The target is the bacterial alginate biosynthesis protein AlgA: MIRLEGHAIPAHEPTSDERPWGAWELLGMGPNYKVKRLVIRPGHRLSLQYHHHRSEHWVVVQGEALVQRGDETLHLKPDEGCYIPARVAHRVANPGPELLVIVEVQFGHCREDDIVRIEDDYGRATPAR

The starting design was a 63-residue, three-helix minibinder: SVDEEILRYFGNDDEELEEVAEILRRTYERMKKDPEKYGATEETIEIFLEIFLKFKKVVEERR

Predicted starting complex, target first:
Amino acid sequence: MIRLEGHAIPAHEPTSDERPWGAWELLGMGPNYKVKRLVIRPGHRLSLQYHHHRSEHWVVVQGEALVQRGDETLHLKPDEGCYIPARVAHRVANPGPELLVIVEVQFGHCREDDIVRIEDDYGRATPAR
Amino acid sequence: SVDEEILRYFGNDDEELEEVAEILRRTYERMKKDPEKYGATEETIEIFLEIFLKFKKVVEERR
């Protein structure tokens, strides 16, 4: 029998944020994971980015996603997803006319400041190493 | 400010939470069946199961 011991989101943990491309909401977390829902405006995309200490799994809930993962381009439909290893550059874009909704599961040491932005449509990029 | 359309995805919409839980369940099953495709290890599969069961319990408690 699996015992569910809930991991409440700590009161000080940011649970949502507005971004130029849309917004995200933290749906849950534990010691080595975070689950977010991302909502992405038509024609917008996240920064091209990577993380040192976490991997990610993305699953499309609504809309269709254009994903860059390293040198690969993926087109994901609802209920389709992909895995993004740590230190692999990635970006999700919404090429369609509707909101893109994805669920992002982060695995590892999930710090909000563990992000290197390589390209950013909104001027937030981190200098290259 | 946040658009009204985006705001409907930030809240306690029981139908959206149920859909997320079902997608997590299907993803967990896929990770078990083909772990190499999903970069899955025993540890990440166990974490994904924990996440799914947490969401399932929240959905059941809201009904």

The site was the face of a β-sheet. Target Val35, Val59, Val61, Val103 and Val105 formed its hydrophobic floor, bordered by Tyr33, His57 and Phe107 and by the charges of Arg37 and Asp79. All structures and effects of mutation were computed, not measured. Each mutant was compared with its parent, the best design up to that point.

## Mutant 1: D3Y, K54E

Binder Asp3 formed a salt bridge with target Arg41, while Lys54 grazed target Leu4, His7 and Tyr33. With D3Y and K54E, the predicted interaction was essentially undisturbed, and the parent stayed. In a shifted pose, Tyr3 lay against target Glu18, and Glu54 against target Leu4 and the like-charged Glu5. The salt bridge seemed dispensable.

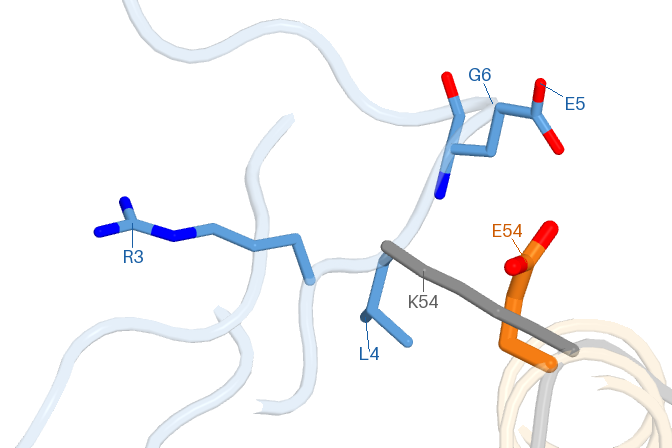
K54E near target Arg3, Leu4 and Glu5, with the old binder overlaid on the new pose (old side chain gray, new orange, target blue). Only one of the repeated predictions is pictured each time, with dashes for its possible hydrogen bonds; a bond that most other predictions lack is treated as absent in the text.

## Mutant 2: Y9S, I23A

Binder Tyr9 hydrogen-bonded to target Arg37 and Gln62 and touched Val39, Leu99 and Val101; Ile23 covered target Val59 and Val61. Y9S and I23A left a predicted binder about as good as the parent, and were dropped. Ser9 had no lasting contact and Ala23 kept only Val59, so neither larger side chain appeared essential.

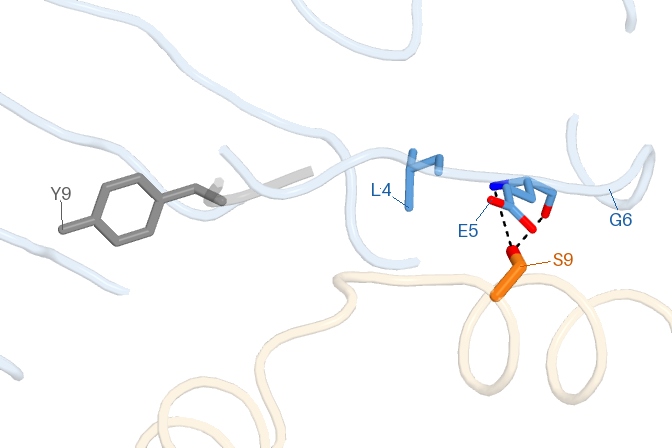
Y9S overlaid on the new pose, with target Leu4, Glu5 and Gly6.

## Mutant 3: S1A, I6V

Binder Ser1 had no stable partner, and Ile6 rested on target Arg41 and Leu99. Given S1A and I6V, the mutant was expected to roughly equal the parent, which was retained. Val6 met target Val39 instead, and binder Asp3 lost its salt bridge, again at no evident cost.

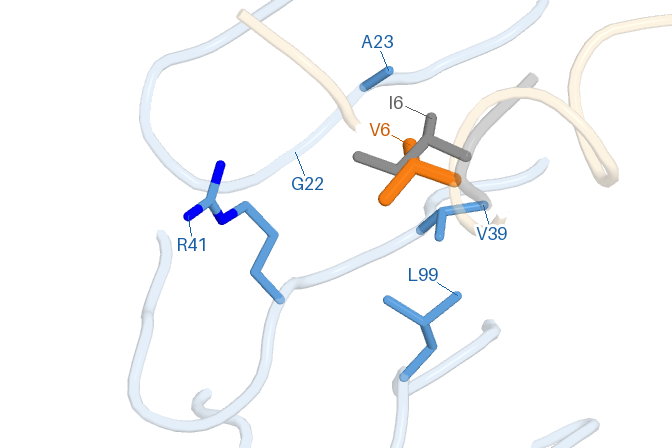
I6V with target Val39, Arg41 and Leu99.

## Mutant 4: G39H, T44I

Binder Gly39, in a loop, brushed target Tyr83, and Thr44 in helix 3 touched target Phe107. The prediction was that G39H and T44I greatly strengthened binding, and this became the parent. His39 lay against Tyr83 and made a backbone hydrogen bond to target His57, while Ile44 spanned His57 and Phe107. Better coverage of this aromatic edge probably helped, though neither mutation was tried alone.

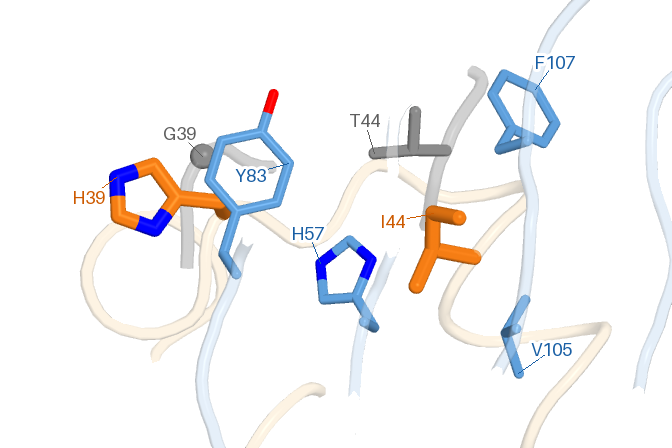
G39H and T44I with target His57, Tyr83 and Phe107.

## Mutant 5: D3E, I23V

Binder Asp3 now sat near the like-charged target Glu18, and Ile23 touched target Val61 and Asp79. With D3E and I23V, modelled recognition was about equal to the parent's, so neither was kept. Glu3 made no persistent contact, while Val23 covered target Val59 and Val61, apparently an adequate substitute.

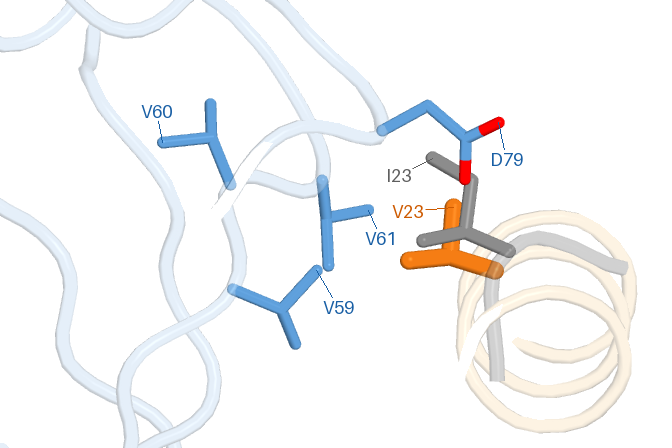
I23V with target Val59, Val61 and Asp79.

## Mutant 6: I47T

Binder Ile47, in helix 3, nestled among target Tyr33, Val105 and Phe107. Relative to the parent, I47T sharply weakened the predicted association and was discarded. Thr47 kept both aromatic neighbours but lost Val105. Threonine is shorter and carries a hydroxyl, probably a poor match for this hydrophobic hollow.

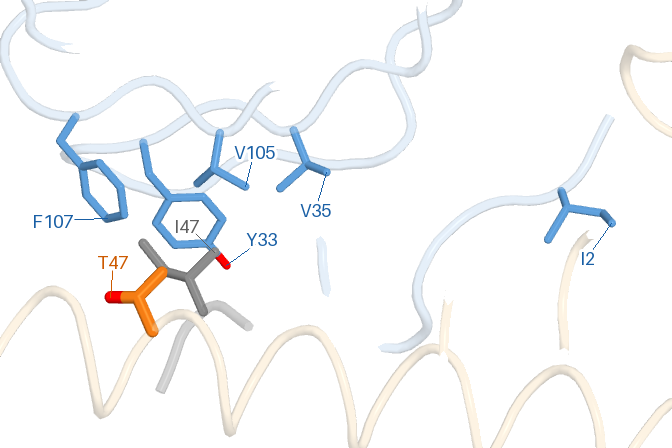
I47T with target Tyr33, Val105 and Phe107.

## Mutant 7: I6M

Binder Ile6, in helix 1, now touched target Gly22 and Val39. I6M undermined the computed interaction, and the parent stayed. Met6 additionally reached target Ala23, Arg41 and Leu99, but binder Tyr9 lost its packing against target Gln62 and Leu99. The longer chain may have displaced its neighbour.

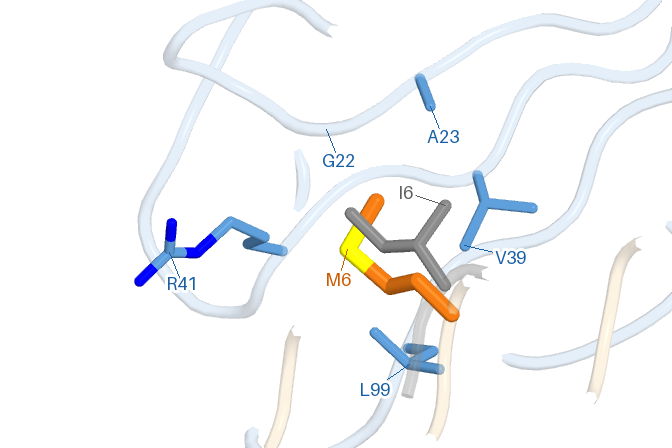
I6M with target Gly22, Ala23, Val39, Arg41 and Leu99.

## Mutant 8: Y9L, L24F

Binder Tyr9 touched target Gln62 and Leu99, with a backbone hydrogen bond to Arg37; Leu24 in helix 2 touched target Val103. Y9L and L24F made a stronger predicted binder, and both were carried forward. The pose shifted, with Leu9 keeping the hydrogen bond and lying against target Glu25 and Arg37. Phe24 covered target Val59, Val61 and Val103. Its flat ring plausibly suited the valine floor, although the credit belongs to the pair.

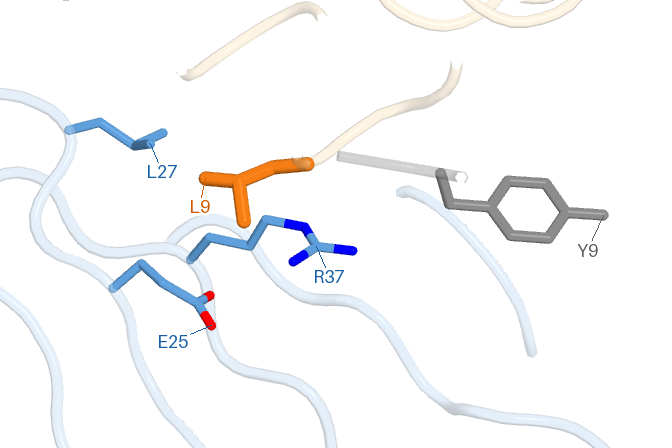
Y9L overlaid on the new pose, with target Glu25, Leu27 and Arg37.

## Mutant 9: F24W

Binder Phe24 lay across target Val59, Val61 and Val103. Given F24W, the mutant was expected to fall short of the parent and was set aside. Trp24 lost Val61, suggesting that the bulkier indole could not settle as evenly. A new salt bridge from binder Arg8 to target Glu25 evidently did not compensate.

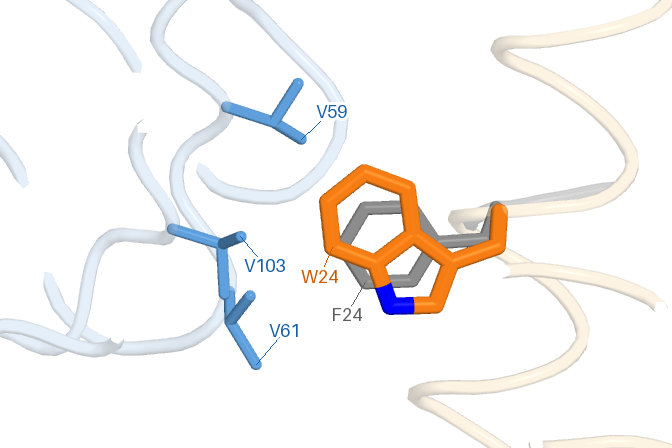
F24W with target Val59, Val61 and Val103.

## Mutant 10: R8L

Binder Arg8, in helix 1, had no stable target contact. R8L was predicted to strengthen binding, and the mutant became the parent. Leu8 had no partner either, but the binder's N-terminus gained backbone hydrogen bonds, from Ser1 to target Met29 and Tyr33 and from Asp3 to target Leu27. The effect was presumably indirect.

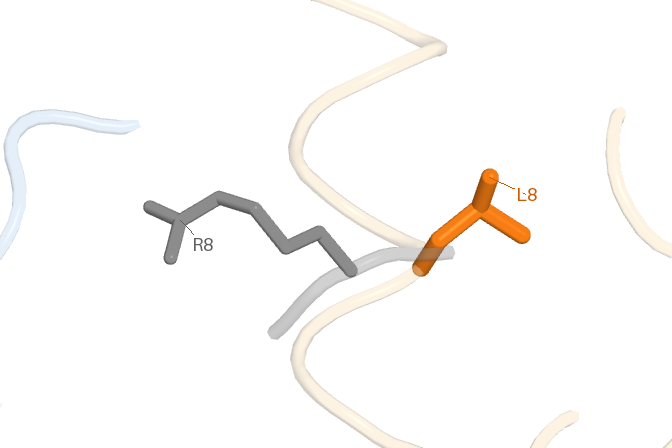
R8L overlaid on the new pose, with no target residue near enough to draw.

## Mutant 11: V20Y, K54I

Binder Val20 touched target Val61, while Lys54 had no regular partner. With V20Y and K54I, computed recognition roughly matched that of the parent, which remained. Tyr20 kept Val61 and hydrogen-bonded to target Gln62. The binder's N-terminal hydrogen bonds vanished, so they were perhaps compensated for, or worth little.

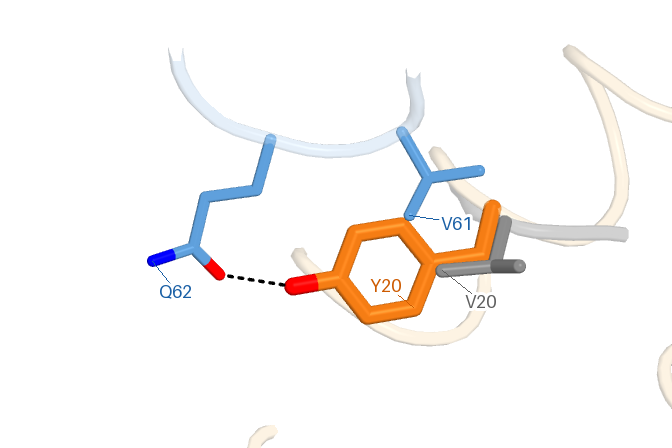
V20Y with target Val61 and Gln62.

## Mutant 12: S1Y, D3E

Binder Ser1 touched target His7 and, together with Asp3, made the backbone bonds to target Leu27, Met29 and Tyr33. Relative to the parent, S1Y and D3E weakened the modelled association and were dropped. Neither new residue held a contact. Larger side chains may have kept the backbone from approaching the target strand.

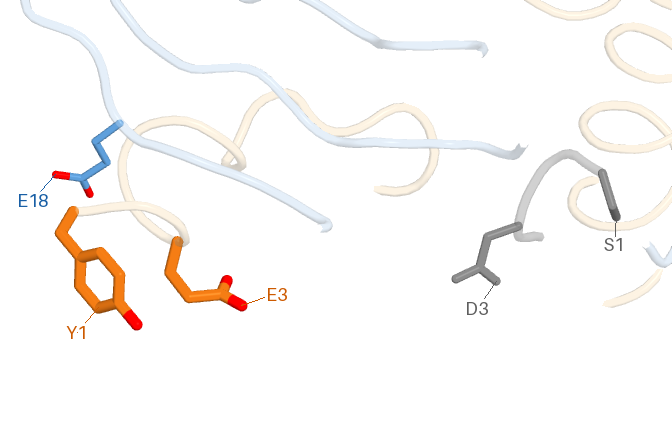
S1Y and D3E overlaid on the new pose, with target Glu18.

## Mutant 13: V2L, T27M

Binder Val2 skimmed target Leu27, Gly28 and Val35, and Thr27 skimmed target Val59 and Asp79. With V2L and T27M, the predicted interaction was undermined, and the parent stayed. Leu2 came away, Met27 made only glancing contacts, and the shifted pose lacked the N-terminal bonds. The extra bulk apparently bought no useful packing.

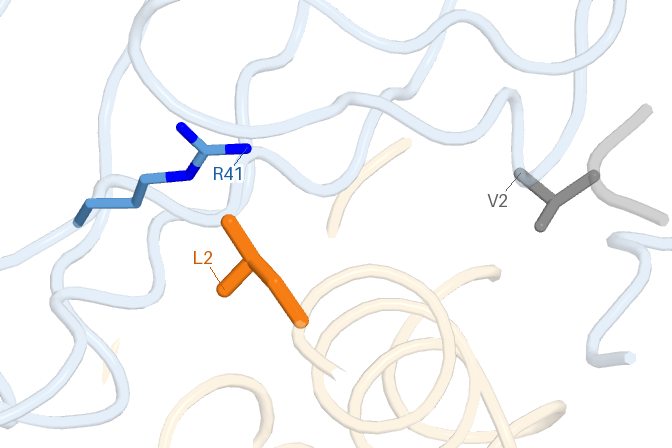
V2L overlaid on the new pose, with target Arg41.

## Mutant 14: L9Y, I44N

Binder Leu9 lay against target Glu25 and Arg37, and Ile44 against target His57 and Phe107. L9Y and I44N left a much weaker predicted binder and were rejected. The pose moved and the N-terminal bonds went. Tyr9 returned to target Gln62, Leu99 and Val101, while Asn44 kept only Phe107. I suspect the polar amide on the aromatic edge, but the reversion may also have contributed.

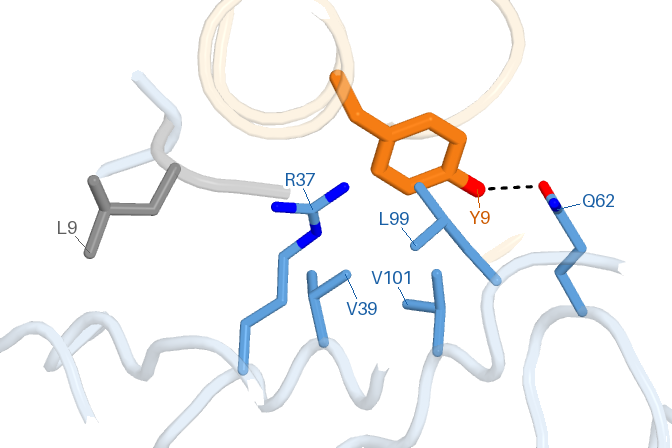
L9Y overlaid on the new pose, with target Arg37, Gln62, Leu99 and Val101.

## Mutant 15: Y38R, L49K

Binder Tyr38 made a backbone hydrogen bond to target His57, and Leu49 touched target Met1. Given Y38R and L49K, binding was expected to fall below the parent's, so neither was kept. Arg38 preserved its bond, but Lys49 left Met1, and the pose shifted without the N-terminal bonds. Lost hydrophobic packing is one possible cause.

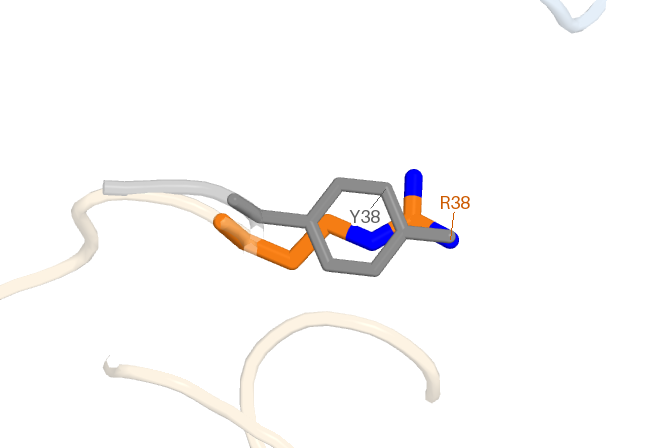
Y38R, with no target residue near enough to draw.

## Mutant 16: K54M

Binder Lys54, in helix 3, had no consistent target contact. The prediction was that K54M weakened binding, and the parent remained. Met54 engaged target Ile2, Arg3 and Leu4 in a shifted pose lacking the binder's N-terminal bonds. Mutant 11 lost those bonds harmlessly, so the contacts do not fully explain this.

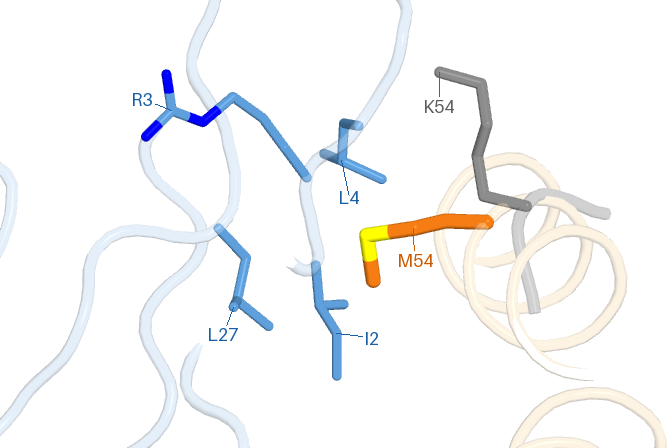
K54M with target Ile2, Arg3, Leu4 and Leu27.

## Mutant 17: R26E

Binder Arg26, in helix 2, formed a salt bridge with target Asp79. In the R26E mutant, predicted recognition was far poorer than in the parent, which was retained. Glu26 faced a like charge, the pose shifted, and the N-terminal bonds were lost. Turning attraction into repulsion is the likely reason.

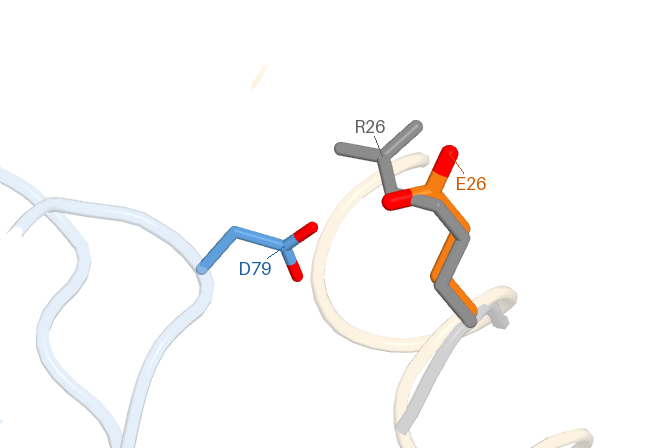
R26E with target Asp79.

## The final design

The best design was mutant 10, carrying R8L, Y9L, L24F, G39H and T44I: SVDEEILLLFGNDDEELEEVAEIFRRTYERMKKDPEKYHATEEIIEIFLEIFLKFKKVVEERR

It was predicted to bind far better than the start, with a confidently modelled interface.

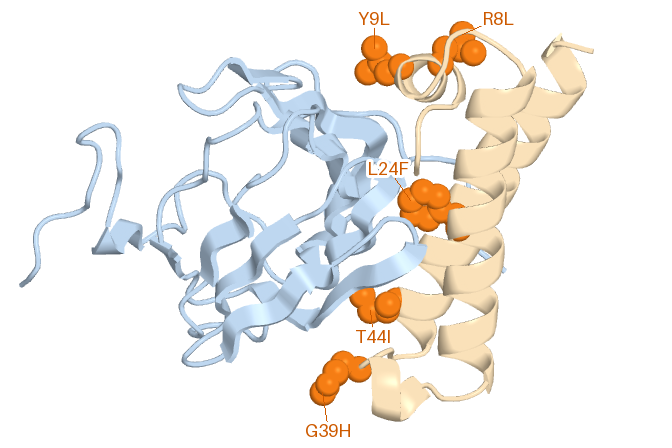
The final complex, with the target pale blue, the binder pale orange and the mutated side chains as orange spheres.

The predictions favored hydrophobic side chains sized to the target's valine floor, which binder Phe10, Phe24, Ile47, Phe48 and Ile51 covered. Single mutations supported isoleucine over threonine at 47 and phenylalanine over tryptophan at 24. Binder His39 and Ile44 were favored as a pair against target His57, Tyr83 and Phe107, as was binder Leu9 in company with Phe24. Target Asp79 called for positive charge, supplied by binder Arg26 and Arg30.

At the binder's periphery, the predictions preferred leucine to arginine at 8 and an unaltered N-terminus, while position 23 tolerated smaller residues. They argued against polar side chains on the hydrophobic patch, an acid facing target Asp79, and methionine at binder position 6 or 54, where additional contacts came with weaker predicted binding.